# A nanobody against a fibronectin type-III domain protein

## The starting interface

The starting design was a 124-residue nanobody set against a fibronectin type-III domain-containing protein from Phaeodactylum tricornutum. All structures and binding effects described here were computed, not measured.

Target: MSVPKAPTLNFIEASETTIVVEFDPSSDAGVSYILQWKDHSQPWSAASTKTIRASSGKTKAEAEPLEPGTTYCVRLMVRDASGQDGEPSPQLVLDTEQVGCTPKADKACCILL

Starting nanobody: QVQLVESGGGLVQAGDSLRVSCAGSGFTFSRYALGWFRQAPGKEREFVASIISRHYIYYADSVRGRFTISRDNAESMMYLQMNSLKPEDTAVYYCAATSSFLDELTEPSDFDYWGQGTQVTVSS

Co-folded model of the target and the binder:
């Protein structure tokens, strides 16, 4: 009677305002996938969410809109047909890119980690 | 294919500073979380520091406050600034990389790719 375990997320890419992750959907019928993301400094209760339509294979999910140069925690939930949520996937801790710096621009424009 | 090459090791005196570097090639540097490990003779490889994202940076207790990890994705470089060096910091220093961005990466098994290492020797 338990909700299927959420698939692990893999990081694909980020822009200044987006983060793209990928997962392998389960074969379980009637489940929904919920992408959740938050600023690293915020609690999960304040997270943004998006329902993801699974494809017949690896499924991409995009968190947007995001702030540039910001660290986000990103995770996936599975919701079963009865509306019960399972344990979330392990969170990823991902950065968006900085605004508008060229590689040869003044170093003060581009952040170093 | 992922390649990592360390440089900047050498012989220094206790109390000195030294910066070791790791150059990445054959991959998009920003798509990897990075770390430093070290191995002294007769000992197991131990965690030194990792940098996963801007606000997720970890240090071993033995180096916290003395060592600083950083990265420059535009130049495909990672650095370890080592201040107030002690004889017990003597080791081969390895850079490591993984495509996993989990929120704590502190074990050798967390990392998939490794450099050849650079020797750091701290004399008393």
């Amino acid at each position: 009677m338990s909700v299927p375990k959420a698939p692990t997320l893999n990081f694909i890419e980020a822009s200044e305002t987006t983060i793209v992750v990928e997962f392998d959907p389960s074969s379980d019928a009637g489940v929904s996938y919920i992408l959740q993301w938050k600023d690293h400094s915020q609690p999960w209760s304040a997270a943004s969410t998006k329902t993801i339509r699974a494809s017949s294979g690896k499924t991409k999910a995009e968190a947007e809109p995001l702030e540039p140069g910001t660290t986000y925690c990103v995770r996936l939930m599975v919701r079963d047909a009865s509306g019960q949520d399972g344990e979330p996937s392990p969170q990823l801790v991902l950065d968006t890119e900085q605004v508008g710096c060229t590689p040869k621009a003044d170093k003060a424009c581009c952040i170093l980690l | 294919q992922v390649q990592l090459v360390e440089s900047g090791g050498g012989l220094v005196q206790a109390g000195d500073s030294l910066r070791v570097s790791c150059a990445g090639s054959g991959f998009t540097f920003s798509r990897y979380a990075l770390g430093w490990f070290r191995q002294a003779p007769g000992k197991e490889r131990e965690f030194v520091a990792s940098i996963i994202s801007r606000h997720y940076i970890y240090y071993a207790d033995s180096v916290r406050g003395r060592f600083t990890i950083s990265r420059d994705n535009a130049e495909s470089m990672m650095y370890l600034q080592m201040n107030s060096l002690k004889p017990e910091d003597t080791a081969v220093y390895y850079c490591a990389a993984t495509s996993s961005f989990l929120d704590e990466l502190t074990e050798p098994s967390d990392f998939d790719y490794w450099g050849q290492g650079t020797q750091v020797t701290v004399s008393s």

Numbering runs sequentially along each chain, without an antibody scheme. The nanobody's CDR2 and CDR3 met at the target strand containing V93. From CDR3, F101 made a backbone-to-backbone hydrogen bond with target V93 and lay against F11 and L94. From CDR2, S53 bonded to the V93 backbone, R54 formed a salt bridge with target D95, and H55 and Y56 covered the patch around target H40 and T71. In CDR1, R31 reached target I12 and E13.

Every swap was made in the nanobody, and each design was built on and compared with the baseline, the best design up to that point.

## The H40 patch and the V93 strand

Design 1 combined H55Y and F101W and gave a large predicted loss. No reliable binding arrangement emerged. H55 had hydrogen-bonded to target T71, and F101 had fitted against target F11 and L94. Both replacements are larger, so either may have crowded its site.

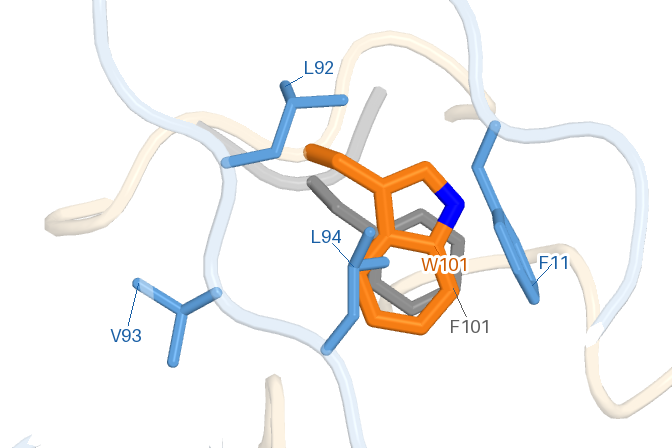
F101W near target F11, V93 and L94, with the old side chain gray, the new one orange and target residues blue. Here and below, any dashes link polar atoms that lie close in one sampled model; the text goes by what most predictions agree on, which may be fewer bonds.

With R31Y, H55I and Y56I, design 2 was predicted to bind much more weakly. Y31 touched target F11 but gave up arginine's bonds to I12 and E13. I55 lacked the hydrogen bond to target T71, and I56 no longer reached T71 or C73. S53 also lost its bond to the target backbone. The new hydrophobic contacts apparently did not repay these losses.

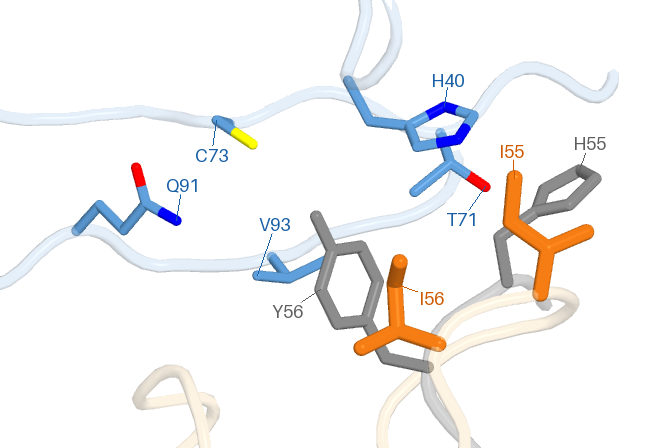
Y56I and H55I beside target H40, T71, C73 and V93.

Design 3 carried R54N, Y56V and L102I, which were predicted to destabilize the complex severely. The model could not place it with confidence. Asparagine cannot form R54's salt bridge with target D95, valine offers less surface than tyrosine, and isoleucine reshapes the side chain that had met target P90. Their separate effects remained unknown.

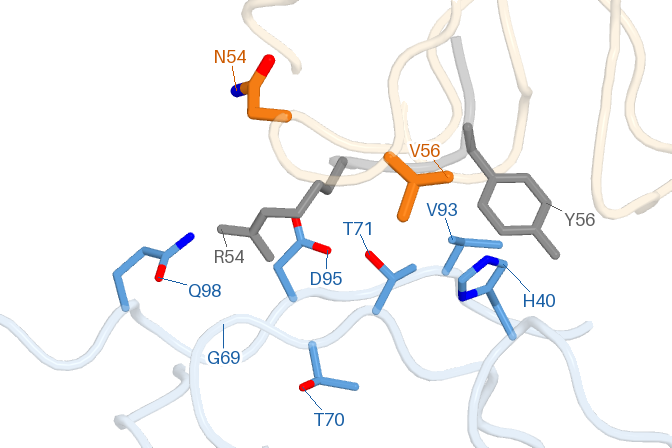
R54N and Y56V near target H40, T71, V93 and D95.

In design 4, S30R and Y56F made the modelled interaction stronger. S30 had only grazed target F11, whereas the long, positive R30 formed a salt bridge with target E97. F56 kept tyrosine's contacts with target H40, T71, C73 and V93, suggesting that the ring sufficed without its hydroxyl. L102 also picked up target L92. Either swap could have supplied the gain, and both entered the baseline.

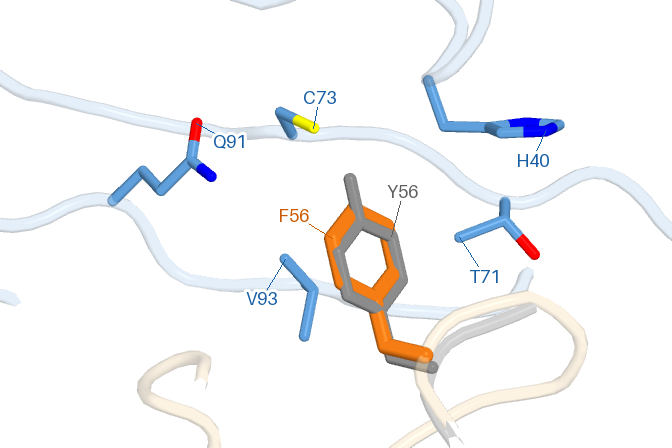
Y56F against target H40, T71, C73 and V93.

Design 5, with R30S, F56Y and F101L, was far inferior by the score. Its position on the target was uncertain. The first two swaps simply restored the starting residues, making this the starting design plus F101L. Since the start had a defined interface, leucine was probably a poor substitute for the flat ring against target F11 and L94.

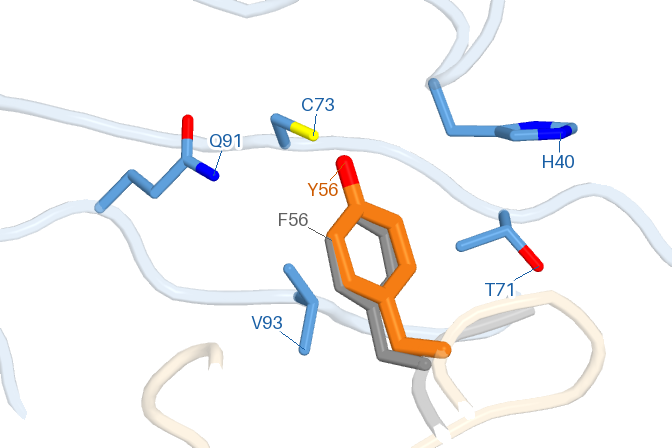
F56Y beside target H40, T71, C73 and V93.

R30T, F101T and L102I brought a large predicted loss in design 6. Again, no dependable complex was found. Threonine at 30 could not form the salt bridge to target E97, and at 101 it removed most of a hydrophobic side chain. L102I altered the residue lying against target P90 and L92. The result fitted a need for F101 without isolating it.

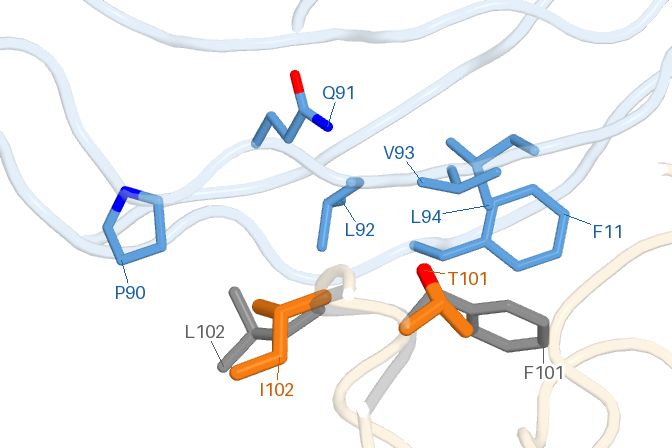
F101T and L102I near target F11, P90, L92 and L94.

Design 7 paired H55E with D103P and was predicted to bind more tightly. E55 stayed against target H40 and T71, now bonding to T71 through its own backbone. P103 gave up aspartate's hydrogen bond to target Q91 but still rested on Q91 and V93. F101 gained target L92, while L102 drew away from P90 and L92, and framework A74 left target C110. Proline may have stiffened CDR3 and suited the nonpolar V93 better than a charge did, though the swaps were not separated. Both were carried forward.

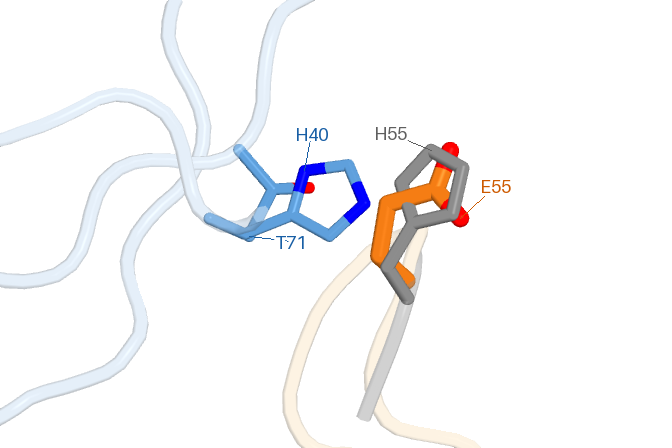
H55E beside target H40 and T71.

## CDR2 and the surrounding loop positions

The modelled interaction became far weaker in design 8, which carried R31W, S53M and P103I. It had no trustworthy placement. R31 and S53 had hydrogen-bonded to the target backbone at I12 and V93, and their bulky replacements may not have fitted there. P103I also removed proline's constraint on CDR3.

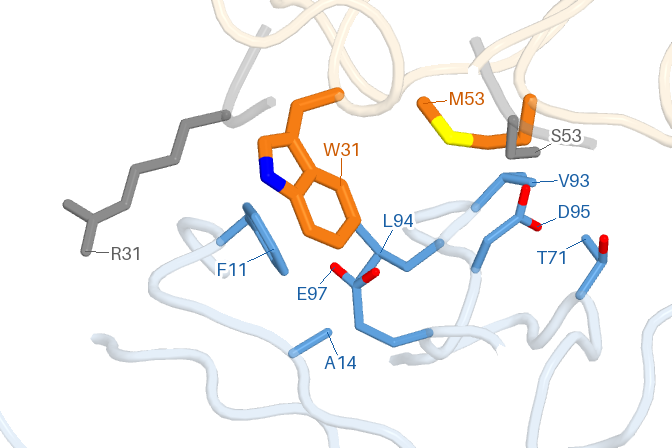
S53M and R31W near target F11, V93, L94 and E97.

Design 9 introduced R30Y, S53Q and R54L and was predicted to bind far more weakly. The binding mode was unresolved. R30 had only brushed target F11 and E97 in this baseline, which made the other swaps likelier causes. Glutamine lengthened the small residue beside target V93, and leucine lacked a side-chain donor for the backbone of target G69.

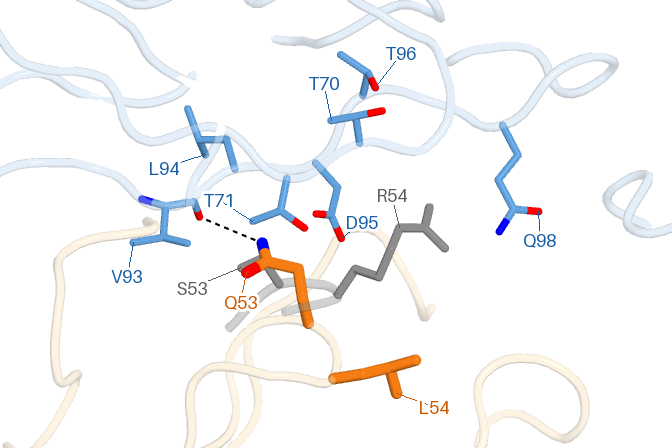
R54L and S53Q near target T71, V93, L94 and D95.

Together, I51E, I57F and F101W were predicted to destabilize the complex greatly in design 10. No convincing arrangement was obtained. Both isoleucines had touched target L113, so the swaps put a charge and a larger ring near a hydrophobic partner. F101W recurred from design 1, again with other swaps that could share the blame.

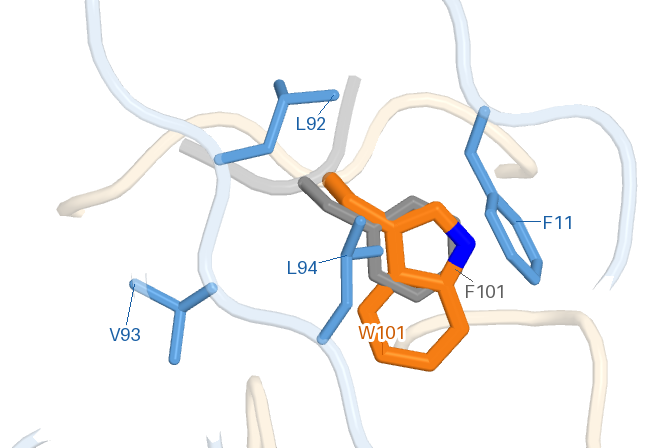
F101W beside target F11, L92, V93 and L94.

Design 11 used I51F, S53M and E55Q and proved far inferior by the score. It could not be positioned reliably. I51F added bulk near target L113, and E55Q removed the charge beside target H40. As in designs 8 and 9, a longer residue replaced S53, hinting at limited room beside the target strand.

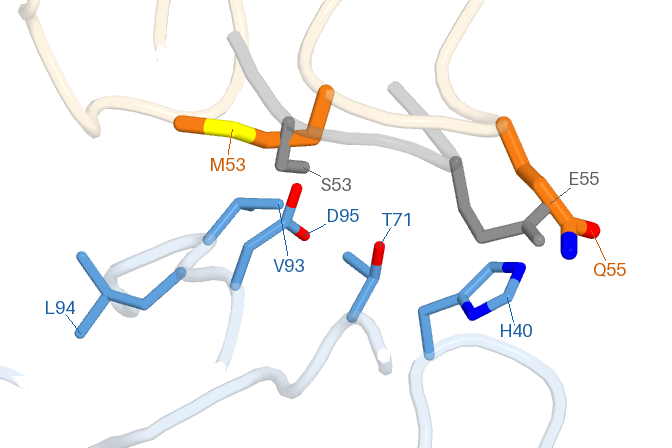
S53M and E55Q near target H40, T71, V93 and D95.

Y58N, S99P and S100R gave design 12 a predicted gain. None of these positions touched the target consistently before or after, so contacts did not explain the result. An indirect effect on loop shape, perhaps through the proline, was possible. All three swaps joined the baseline.

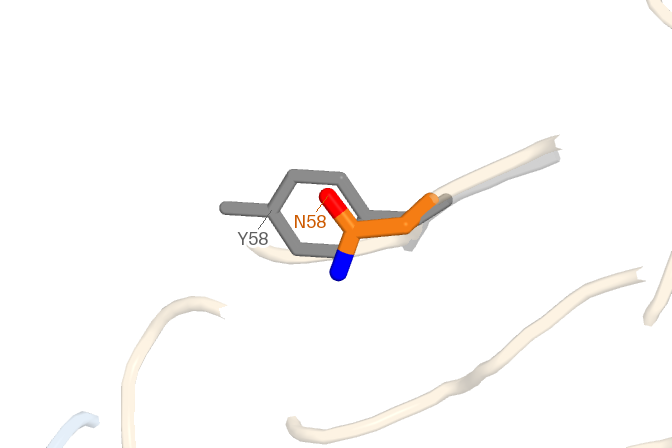
Y58N, with no target residue close enough to be drawn.

## The surface from H40 to D95

For design 13, S53A, E55H and F56Y produced a large predicted loss. A53 touched target T71 and V93 but had no hydroxyl to bond to the V93 backbone. H55 kept the backbone bond to target T71 while losing its packing there, and Y56 retained only V93. R30 regained its salt bridge with target E97, which was evidently not enough. Tyrosine had covered the whole patch in the starting design, so its fit probably depended on its neighbours.

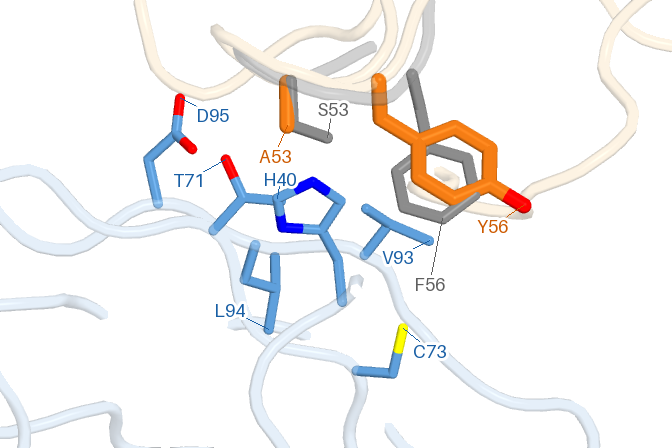
F56Y and S53A near target H40, T71, C73 and V93.

The modelled interaction got weaker with R54K and E55L in design 14. K54 kept the backbone bond to target D95, bonded to G69 and touched L113, but lost the D95 salt bridge. L55 still lay against target H40 and T71 without bonding to T71. S53 also lost its bond to target V93, and F56 left C73. The loop may have settled less snugly.

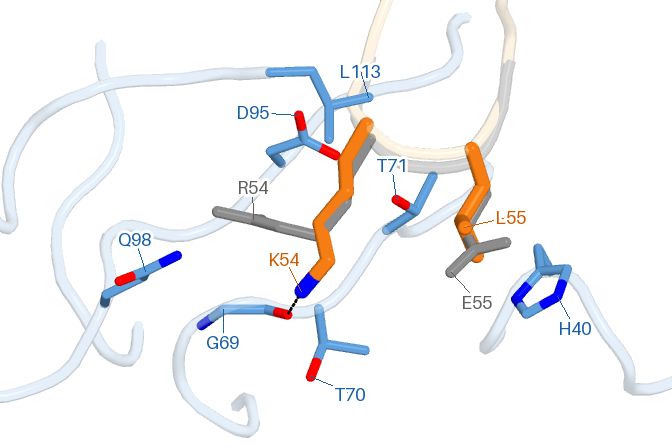
R54K and E55L near target H40, G69, T71 and D95.

Design 15, carrying R54N, F56I and P103V, was predicted to bind much more weakly. The model gave no secure placement. As in design 3, the charge facing target D95 and the ring at 56 disappeared together, this time along with the proline beside target Q91 and V93. No single cause could be assigned.

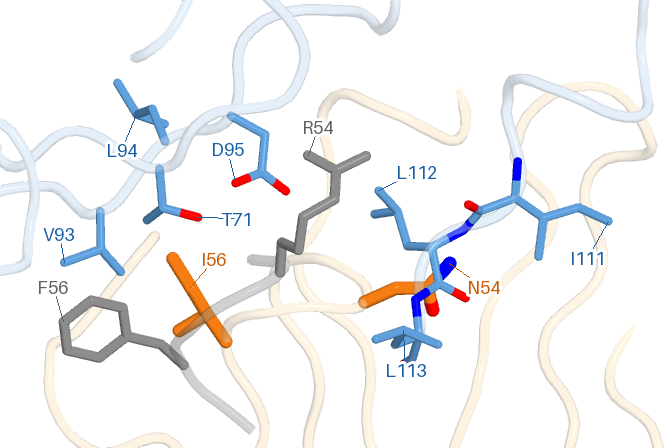
F56I and R54N laid onto the earlier design's pose, near target T71, V93, D95 and L113.

R31S and R54Y left design 16 about level with the baseline by the score, and neither was kept. S31 touched target F11 in place of arginine's bond to I12. Y54 lost the salt bridge but kept the backbone bond to target D95, lay against G69, T70 and D95, and bonded to the T96 backbone. These contacts may have compensated. The S53 bond to target V93 and the F56 contact with C73 vanished here too, so losing them did not always carry a net cost.

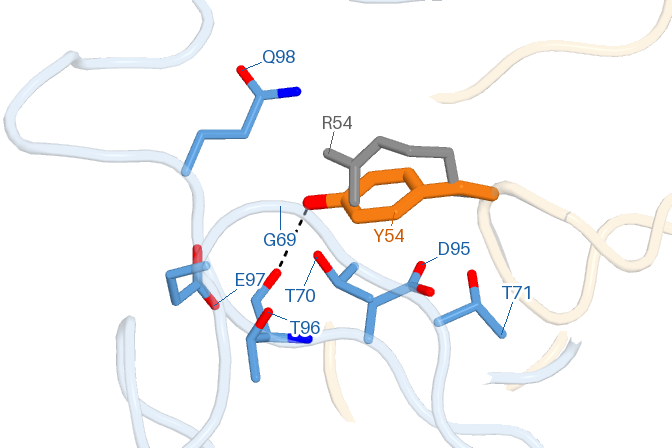
R54Y among target G69, T70, D95 and T96.

In design 17, R54K, E55R and L102E were predicted to destabilize the complex sharply. K54 again traded the salt bridge with target D95 for a bond to G69. R55 reversed the charge beside target H40 and lost the bond to T71, while S53 and F56 loosened as in design 14. E102, like leucine, only skimmed target P90 to V93. Either new charge may have been unfavourable, since the contact changes alone hardly explained so large a drop.

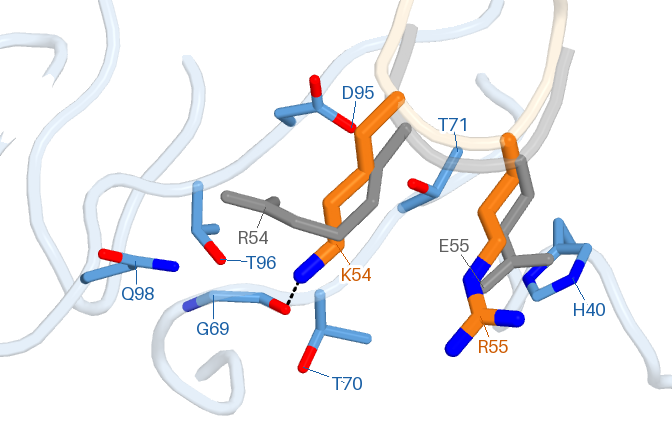
R54K and E55R near target H40, G69, T71 and D95.

Design 18 combined I51L and R54K with essentially no predicted change, and the baseline stayed. Position 51 remained at the fringe, near target L112. K54 lost the salt bridge but bonded to target G69 and D95, and R31 gained packing against target I12. Lysine thus seemed tolerable, pointing to E55L in design 14, and E55R or L102E in design 17, as the likelier sources of those losses.

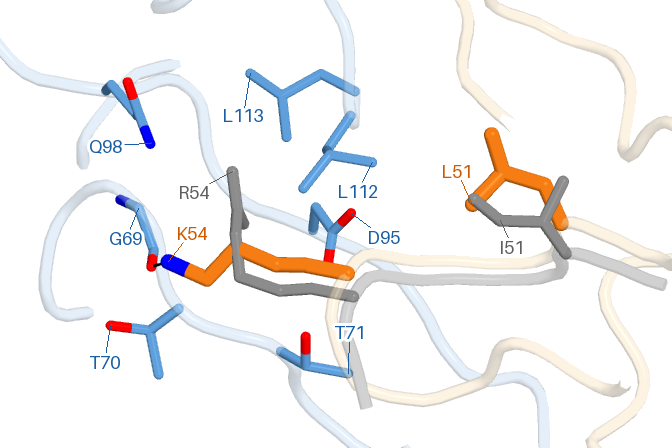
R54K and I51L near target G69, D95, L112 and L113.

## The complete interface

The best design overall was design 12, which carried S30R, H55E, Y56F, Y58N, S99P, S100R and D103P. It was predicted to bind far more tightly than the start, with a confidently modelled interface.

Final nanobody: QVQLVESGGGLVQAGDSLRVSCAGSGFTFRRYALGWFRQAPGKEREFVASIISREFINYADSVRGRFTISRDNAESMMYLQMNSLKPEDTAVYYCAATPRFLPELTEPSDFDYWGQGTQVTVSS

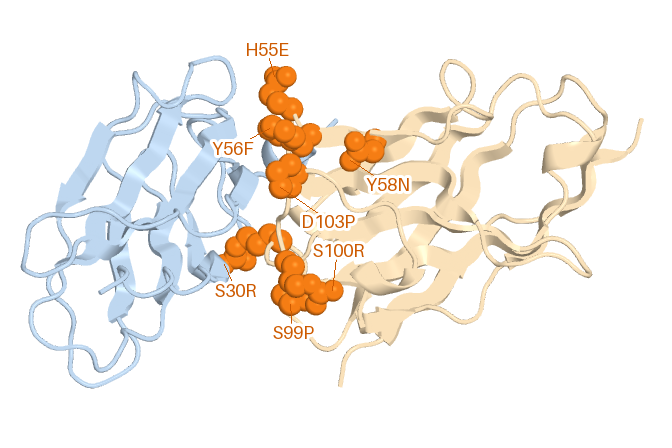
The whole final complex, with the target pale blue, the nanobody pale orange and side chains that differ from the start as orange spheres.

## What the target favours

The predictions favoured a binder that gripped the target's V93 strand from both CDR2 and CDR3. F101 supplied backbone pairing and a ring against target F11 and L94, and every design replacing it with tryptophan, leucine or threonine fared badly. Position 53 appeared to want a small hydrogen-bonding residue such as serine, with methionine and glutamine best avoided.

The patch of target H40, T71, C73 and V93 favoured an aromatic ring at 56, phenylalanine in the best design, over valine or isoleucine. Glutamate at 55 and proline at 103 were favoured as a pair, while aliphatic or arginine replacements at 55 appeared only in predicted losses.

Position 54 was more accommodating. Arginine, lysine and tyrosine all kept its backbone bond to target D95, and the salt bridge seemed replaceable by other contacts. Asparagine and leucine occurred only in poor designs. The bonds from R30 and R31 looked secondary, and I57 and framework R71, D72 and A74 added peripheral contacts with the target's C-terminal end.

Because the swaps came in groups, these preferences remain inferences. The predictions supported keeping S53, E55, F56, F101 and P103 together, along with N58, P99 and R100, which improved the modelled interaction as a group without steady target contact.